Engineer: The target is bacterial dTDP-4-dehydrorhamnose 3,5-epimerase: MRIEQTLFPDVIKIIPTVYFDDRGFFYESFKGPLLKDAGLVSEFVQDNHSFSKKNVLRGMHFQKGQTKLINVISGVIFDVFVDIRKDSKTFGKWQGVILDGQKKEILLIPDGFAHGFYVLSDEAHLVYKVSSVYDPYMEKSFRYDDPFVSIQWPEGEKILSQRDQSNLSLKQVVL

The starting antibody Fv, numbered sequentially along each chain, is: VH: QVQLVQSGAEVKKPGSSVKVSCKASGYTFTDYEIHWVRQAPGQGLEWMGWIDPEYDITQYNEKFKGRVTITADKSTSTAYMELSSLRSEDTAVYYCARLGRGRNYWGQGTTVTVSS VL: DIQMTQSPSSLSASVGDRVTITCKASQNIVQWVAWYQQKPGKAPKSLISSASKLQSGVPSRFSGSGSGTDFTLTISSLQPEDFATYFCQQADNGRLTFGQGTKVEIK

The predicted pose of the binder on its target:
């Protein structure tokens, strides 16, 4: 299991060792002691599973005090994280990464980053762990096409929930 | 054990500013946002804004745009709300509150009276 | 912003009565509503979170229900200390809005 940094030192990719044979594959998709001993997260308390069709976009969401561990089980997504820490030198900066279920790459997104994704494949199944349950006071969202952040999403139709269609700008939420 | 203790009552003239303090204890100050809410005499509650003291992130109610500033001092575990260009309709009790994670705590309130 | 409309604005009741207060949100807020009690000169006291979760130290005669847009606070048997103003509150995307309040008075 290898750990790679993204453009943001606190957002990391986890690349598990995958064992293949004629029947398929096996890998450890989560190993709590390893992440805890590395000081990355103390505990995850909830697993979420989402199924999304092609062109679905979910985001941008964040919750104070919440770390996410993103695992694409099947499909391909463009996964985006945005630094929303106001005192950060990289406030409002973003990175997008391709997460392909066949590559088994896992993304850890700590507190202080907003998250969203866009489905590139016909379908995508995500399982992701969170370090805290939903909190209506601390969970916030902003529009995927925020002009300040200016995320460069892949071309194509964007299918959003009613809530995500009505998101405010980042400045209205956190400034 | 969680406590939010606010500064005392103030009497202000129109056009001046007021800065109300809210000292937090009994928890890790940077783990929670502090909200500011006011209540004019005989009226309901009106949300003014919040601060995340960990990252110095704020959000304001547009009604107060340009007049309210919310700050926090991590070293003293104290949040502040400053309201400028005071008017008589700003006469209210001002509350700080720690909201979220299933537990809500309120300060005792600070009465601000704006009169000439 | 999401509007929260309470009814009634006031009511008169006797000790032992069952009291029901409603709150309607202008859009679907799932179950993310809180209920508060406020006595004159005092800070609001939290009663209910997440539509139905009773807060620590709150008597079991208080209960909450509802989802979507329609929410209810119920006091099953009103006590002398329950004469107060009650209000609902929602949180969405960091923004709070409050119902206008319901004053519960002695009949």
């Amino acid at each position: 299991m290898r750990i790679e940094q993204t453009l943001f030192p606190d957002v990391i990719k986890i690349i598990p060792t995958v064992y293949f044979d004629d029947r398929g594959f096996f890998y450890e998709s989560f190993k709590g002691p390893l992440l805890k001993d590395a000081g990355l997260v103390s505990e995850f308390v909830q697993d979420n599973h989402s199924f999304s069709k092609k062109n679905v976009l979910r985001g941008m969401h964040f919750q104070k005090g919440q770390t996410k561990l993103i695992n694409v089980i099947s499909g391909v997504i463009f996964d985006v994280f945005v630094d929303i820490r106001k005192d950060s030198k990289t406030f409002g900066k973003w990175q997008g990464v391709i997460l392909d279920g066949q590559k088994k790459e896992i993304l850890l997104i700590p507190d202080g980053f907003a998250h969203g994704f866009y489905v590139l494949s016909d379908e995508a199944h995500l399982v992701y762990k969170v370090s805290s349950v939903y909190d209506p006071y601390m969970e916030k969202s902003f529009r995927y096409d925020d002009p300040f952040v200016s995320i460069q999403w892949p071309e194509g139709e964007k299918i959003l929930s009613q809530r995500d269609q009505s998101n405010l700008s980042l400045k209205q939420v956190v400034l | 054990q969680v406590q939010l203790v606010q500064s005392g009552a103030e009497v202000k003239k129109p056009g001046s500013s007021v800065k109300v303090s809210c000292k937090a204890s009994g928890y890790t100050f940077t783990d929670y946002e502090i909200h500011w809410v006011r209540q004019a005499p005989g009226q309901g509650l009106e949300w003014m804004g919040w601060i995340d003291p960990e990252y110095d992130i704020t959000q304001y109610n547009e009604k107060f745009k340009g007049r309210v500033t919310i700050t926090a001092d991590k070293s003293t575990s104290t949040a502040y709300m400053e309201l400028s260009s005071l008017r008589s309709e700003d006469t209210a009790v001002y509350y700080c509150a720690r909201l979220g994670r299933g537990r809500n705590y309120w300060g005792q309130g600070t009465t601000v009276t704006v009169s000439s | 912003d999401i509007q929260m409309t309470q009814s009634p604005s006031s009511l008169s009741a006797s000790v032992g009565d069952r009291v029901t207060i409603t709150c309607k949100a202008s859009q679907n807020i799932v179950q993310w509503v809180a209920w508060y009690q406020q006595k004159p000169g005092k800070a609001p006291k939290s009663l209910i979170s997440s539509a139905s979760k009773l807060q620590s130290g709150v008597p079991s005669r208080f209960s909450g229900s509802g989802s979507g847009t329609d929410f209810t606070l119920t006091i099953s048997s009103l006590q002398p200390e329950d004469f107060a103003t009650y209000f609902c509150q929602q949180a969405d995307n960091g923004r709070l809005t409050f119902g206008q309040g319901t004053k519960v008075e002695i009949k």

Analyst: All structures and outcomes here are computed predictions, untested by experiment.

Engineer: The first variant changes light Trp32 to Phe and light Asn93 to Gly. The tryptophan rests against target Tyr134 and Pro136. The asparagine contacts target Lys140, Ser141 and Val173, hydrogen bonding to the Ser141 backbone. True or false: this pair strengthens binding.

Analyst: False; predicted binding gets much weaker, and no reliable pose emerges. Both smaller residues probably give up useful contact, but their effects can't be separated.

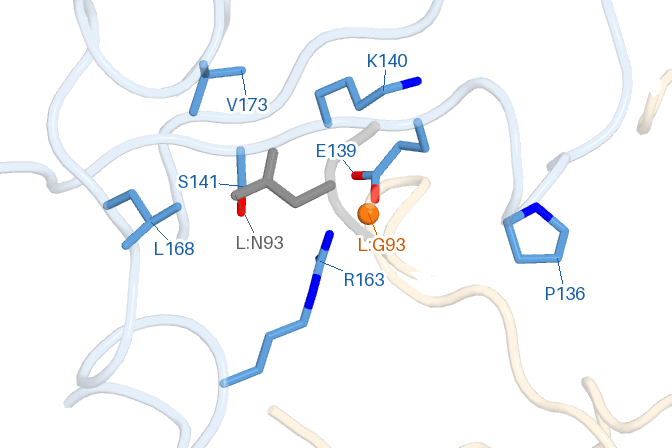
Light Asn93 to Gly is shown with the old residue gray, the new one orange, and target residues including Lys140, Ser141 and Val173 blue. The close-ups each come from a single predicted structure, whose polar contacts are dashed; only those that persist from model to model count as bonds in the text.

Engineer: Light Ala91 sits against target Pro136 and Tyr137. Does Ala91 to Thr reduce binding?

Analyst: Yes, it sharply reduces predicted binding. The antibody can't be placed with confidence, and a branched side chain may simply be too large here.

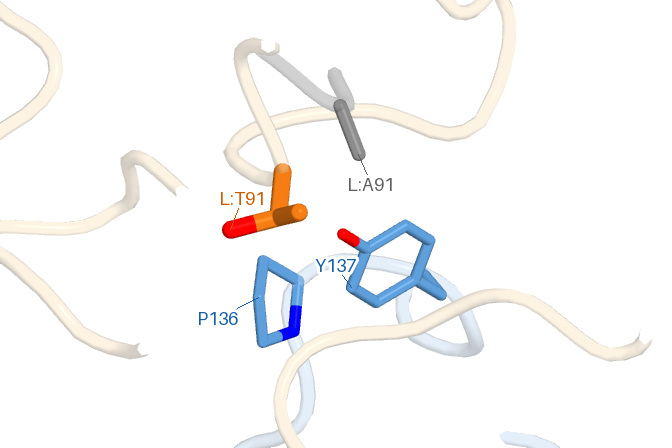
Light Ala91 to Thr is overlaid on the earlier pose beside target Pro136 and Tyr137.

Engineer: Heavy Leu99, in CDR-H3, also contacts target Tyr137. Is Leu99 to Trp likely to strengthen binding?

Analyst: No, it is expected to weaken it greatly, so the starting design remains the incumbent. There is no dependable structure, but the bulky indole plausibly crowds that tyrosine.

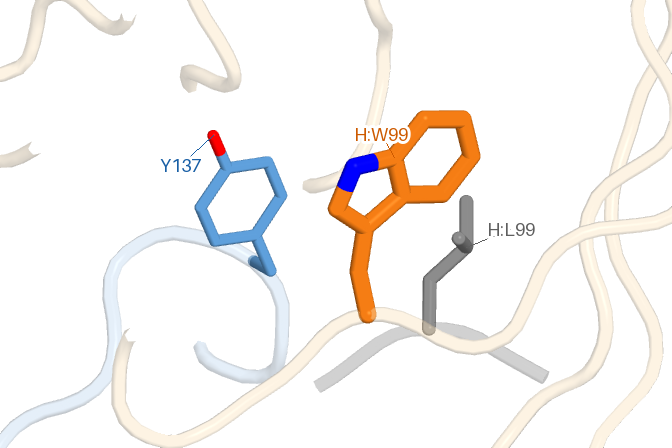
Heavy Leu99 to Trp appears beside target Tyr137.

Engineer: Heavy Ile57, in CDR-H2, lies against target Ile84 and Val174. Does the Ile57 to Met variant enhance binding?

Analyst: Yes, it greatly enhances predicted binding and becomes the incumbent. Methionine keeps both contacts and also reaches target Lys86, so its longer, flexible chain probably fits this patch better. The gain comes despite lost contacts between heavy Glu33 and target Lys64, heavy Gln59 and target Gln172, and light Asn93 and target Lys140.

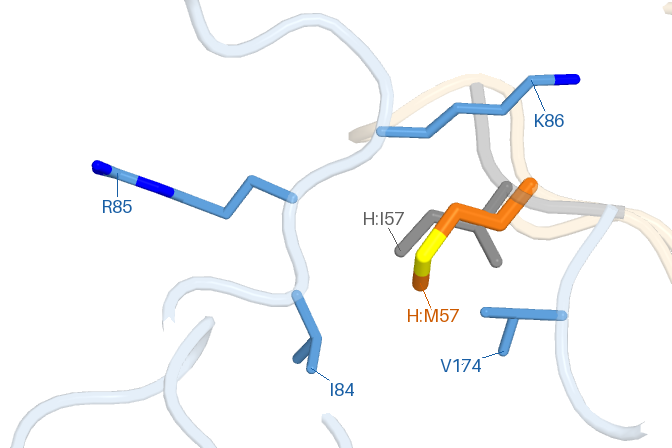
Heavy Ile57 to Met is shown with target Ile84, Arg85, Lys86 and Val174.

Engineer: Heavy Glu33 forms a salt bridge with target Lys140. Heavy Tyr55 contacts target Arg85 and Gly112 and hydrogen bonds to Asp111. True or false: Glu33 to Ile with Tyr55 to Asn strengthens binding.

Analyst: False; modelled binding gets far weaker. The isoleucine meets target Met138, while the asparagine only grazes target Lys86. Heavy Asp56 gains a backbone hydrogen bond to that lysine, and heavy Gln59 loses its bond to target Val173. Losing the salt bridge, the aromatic contacts or both could explain the decline.

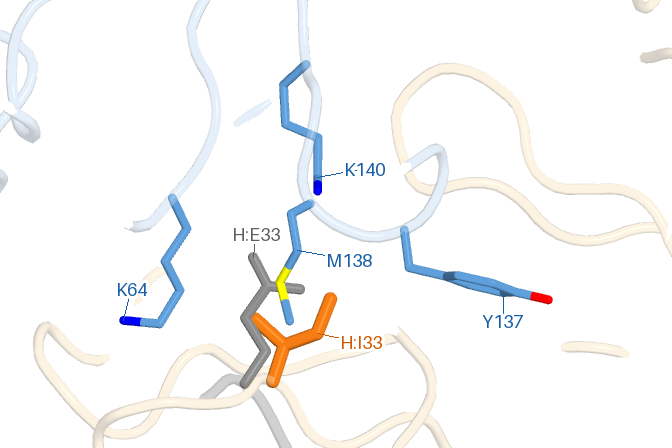
Heavy Glu33 to Ile is shown with target Lys64, Tyr137, Met138 and Lys140.

Engineer: Heavy Asp56 just brushes target Lys86, as heavy Asn104 does target Tyr137. Does Asp56 to Tyr with Asn104 to Asp reduce binding?

Analyst: No, predicted binding holds, and the incumbent stays. The new tyrosine finds no lasting partner and the aspartate remains at the fringe of target Tyr137, suggesting both positions are too peripheral to matter much.

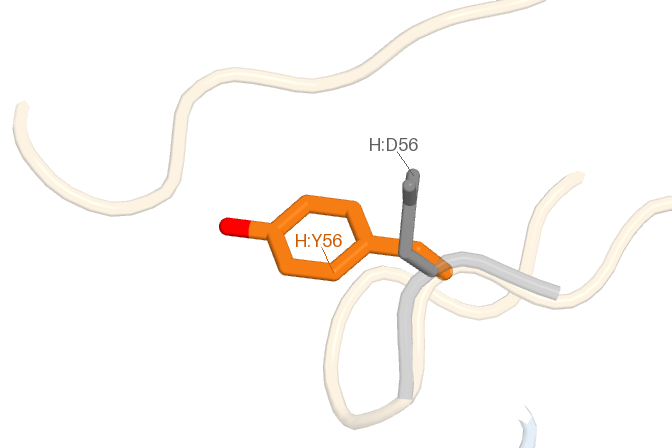
Heavy Asp56 to Tyr is shown with no target residue near enough to draw.

Engineer: Heavy Gly100 lightly touches target Asp135, Tyr137 and Met138. Is Gly100 to Asp likely to strengthen binding?

Analyst: No, the prediction is much weaker binding. The new carboxylate lies near target Asp135, and heavy Arg101 loses its contact with target Met138. Repulsion between the two acids is a likely cause.

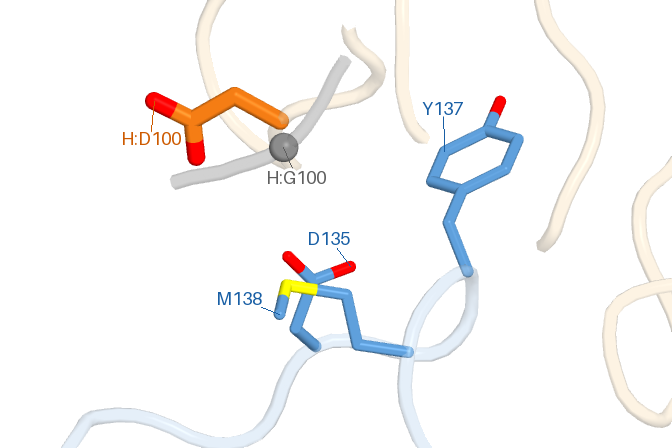
Heavy Gly100 to Asp appears near target Asp135, Tyr137 and Met138.

Engineer: Light Leu96, in CDR-L3, presses against target Tyr137. Does the Leu96 to Asn variant enhance binding?

Analyst: No, it reduces computed binding severely and leaves the pose uncertain. A polar amide is probably a poor substitute for leucine's nonpolar surface against the ring.

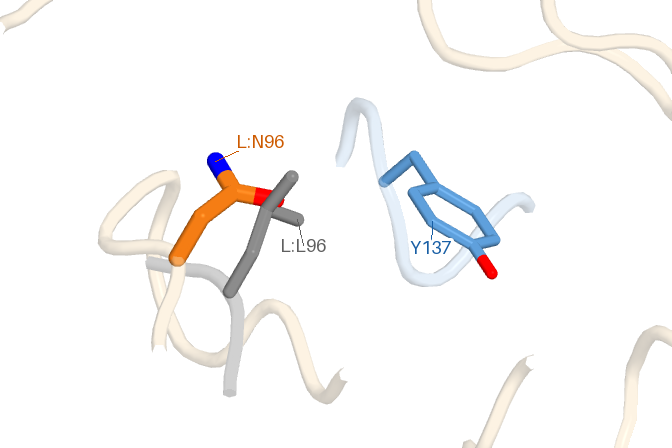
Light Leu96 to Asn is shown beside target Tyr137.

Engineer: Heavy Tyr55 still contacts target Arg85, Asp111 and Gly112. Light Asn93 bonds to the backbone of target Ser141 and touches Val173. True or false: Tyr55 to His with Asn93 to Arg strengthens binding.

Analyst: True, predicted binding improves, and both replacements join heavy Met57 in the incumbent. The histidine lies against target Arg85 and Asp87, hydrogen bonding to the latter. The arginine contacts target Ser141 and hydrogen bonds to Ser166, Asn167 and the backbones of Pro136 and Arg163.

It also approaches the positive charge of target Arg163, which a new salt bridge from light Asp92 may offset. Elsewhere, heavy Glu33 gains contact with target Met138, and heavy Gln59 shifts its hydrogen bond from target Val173 to Gln172. The wider polar network plausibly helps, though neither replacement can take the credit alone.

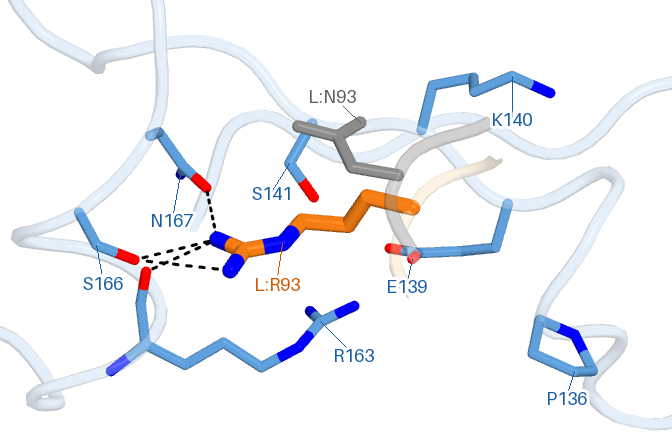
Light Asn93 to Arg is shown among target residues including Pro136, Ser141, Arg163, Ser166 and Asn167.

Engineer: Heavy Glu33 now touches target Met138 and pairs with Lys140. Light Gly94 shares a backbone hydrogen bond with target Pro136. Does Glu33 to Phe with Gly94 to Arg reduce binding?

Analyst: Yes, predicted binding drops steeply, with no trustworthy pose. Phenylalanine cannot keep the salt bridge, and arginine may not fit where glycine sits. Either could be responsible.

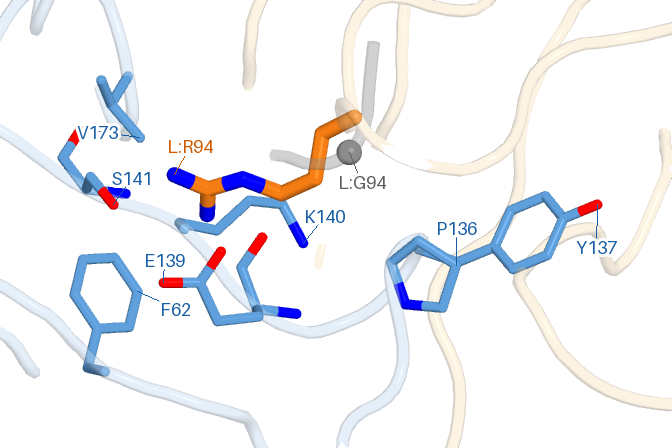
Light Gly94 to Arg is overlaid on the earlier pose near target Pro136, Tyr137, Glu139 and Lys140.

Engineer: Heavy Thr30, in CDR-H1, hydrogen bonds through its backbone to target Lys64. Is Thr30 to Gln likely to strengthen binding?

Analyst: No, it is predicted to be neutral and isn't kept. Glutamine makes the same backbone bond, which probably explains why the side chain matters little.

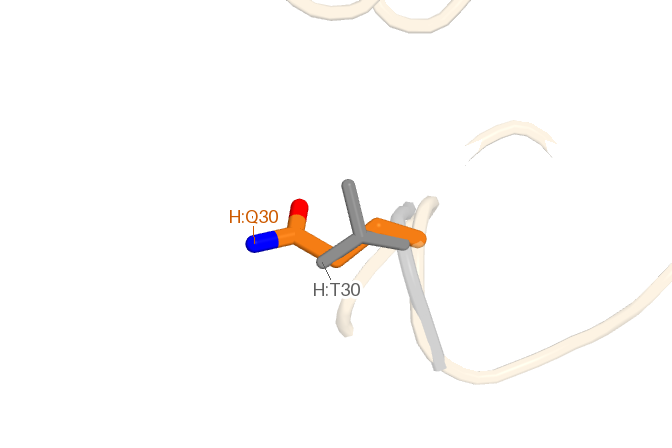
Heavy Thr30 to Gln appears with no target residue close enough to draw.

Engineer: Light Ala91 contacts target Pro136 and Tyr137, and light Gly94 bonds to that proline's backbone. Does the variant with Ala91 to Arg and Gly94 to Ser enhance binding?

Analyst: No, it greatly reduces modelled binding, and no convincing arrangement emerges. Crowding at light position 91 would fit the threonine result, but the serine could also disturb the loop.

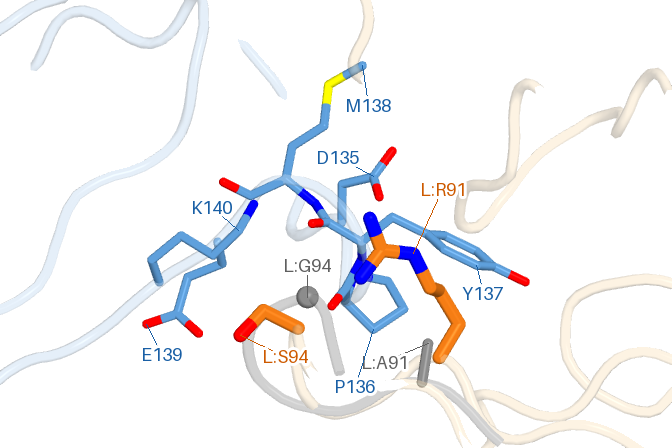
Light Ala91 to Arg and Gly94 to Ser are overlaid on the earlier pose beside target Asp135 through Lys140.

Engineer: Heavy Glu54 forms a salt bridge with target Lys64 but sits near the like charge of Asp111. Light Arg95 has no consistent target contact. True or false: Glu54 to Met with Arg95 to Ser strengthens binding.

Analyst: False; computed binding gets much weaker, and the pose is unresolved. The salt bridge may be worth more than any relief from repulsion. The arginine might also support its own loop, though the contacts can't establish that.

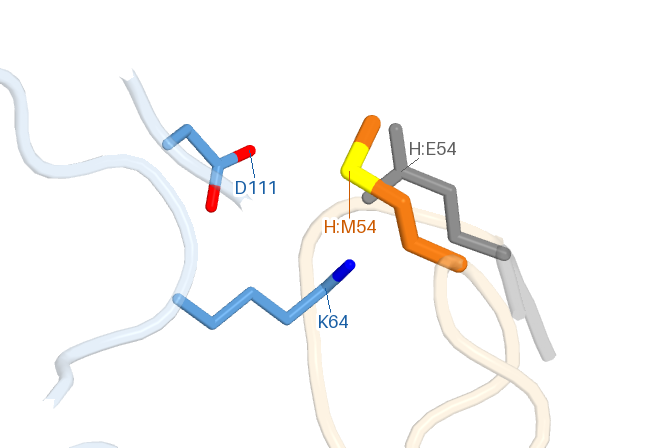
Heavy Glu54 to Met is overlaid on the earlier pose with target Lys64 and Asp111.

Engineer: Heavy Thr30 has its backbone bond to target Lys64, and heavy Gly100 skims target Asp135 and Tyr137. Does Thr30 to Gln with Gly100 to Arg reduce binding?

Analyst: No, predicted binding holds, leaving the incumbent in place. The glutamine keeps the backbone bond, and the arginine forms a salt bridge with target Asp135. Heavy Arg101 gains contacts with target Tyr134 and Asp135, but it and heavy Tyr32 both lose their packing against target Met138. Gains and losses may cancel.

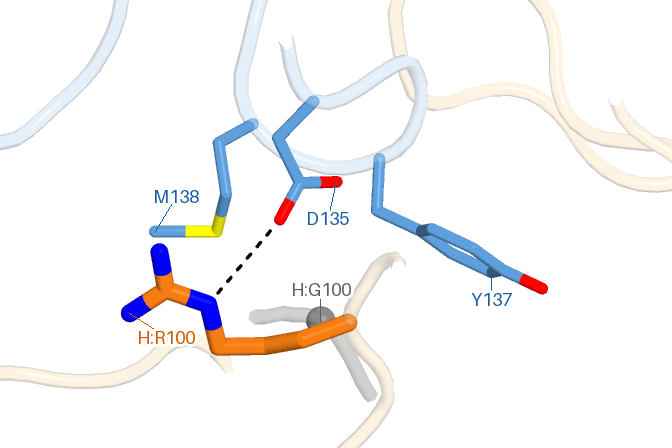
Heavy Gly100 to Arg appears near target Asp135, Tyr137 and Met138.

Engineer: Light Gly94 bonds backbone to backbone with target Pro136. Is Gly94 to Ser alone likely to strengthen binding?

Analyst: No, it is expected to weaken it greatly, with no settled pose. The loop probably needs glycine's small size or backbone freedom. This replacement could by itself account for the loss seen when it accompanies light Ala91 to Arg.

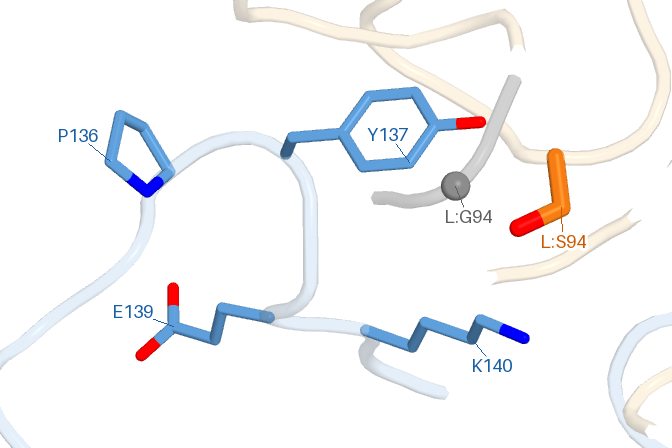
Light Gly94 to Ser is shown with target Pro136, Tyr137, Glu139 and Lys140.

Engineer: Which design is best overall?

Analyst: The one carrying heavy Ile57 to Met, heavy Tyr55 to His and light Asn93 to Arg. Its modelled interface is confident, and it is predicted to bind far better than the start.

Its sequence is: VH: QVQLVQSGAEVKKPGSSVKVSCKASGYTFTDYEIHWVRQAPGQGLEWMGWIDPEHDMTQYNEKFKGRVTITADKSTSTAYMELSSLRSEDTAVYYCARLGRGRNYWGQGTTVTVSS VL: DIQMTQSPSSLSASVGDRVTITCKASQNIVQWVAWYQQKPGKAPKSLISSASKLQSGVPSRFSGSGSGTDFTLTISSLQPEDFATYFCQQADRGRLTFGQGTKVEIK

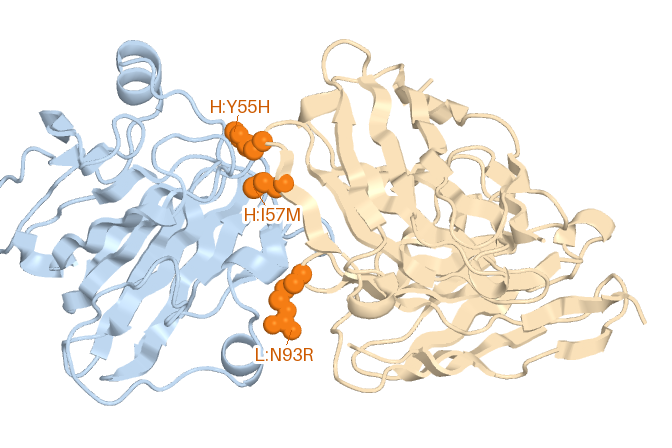
The whole final complex shows the target in pale blue, the binder in pale orange, and side chains that differ from the start as orange spheres.

Engineer: What does this target want from a binder?

Analyst: The predictions favor a close fit around target Pro136 and Tyr137, with small residues at light Ala91 and Gly94 and medium nonpolar ones at light Leu96 and heavy Leu99. Light Trp32 and Gln89 complete that site. Against target Ile84, Lys86 and Val174, they favor flexible, hydrophobic heavy Met57, the clearest single gain.

Heavy His55 and light Arg93 are favored as a pair, offering hydrogen bonds to target Asp87 and to Arg163, Ser166 and Asn167, respectively. The acids at heavy Glu33, facing target Lys140, and heavy Asp52 and Glu54, facing target Lys64, look worth keeping, although the glutamates change only in paired variants and the aspartate never does.

The predictions argue against extra bulk at light 91, light 94 or heavy 99, a polar amide at light 96, and an acid at heavy 100. They show no gain from the peripheral replacements, or from a new salt bridge that comes with lost packing on target Met138.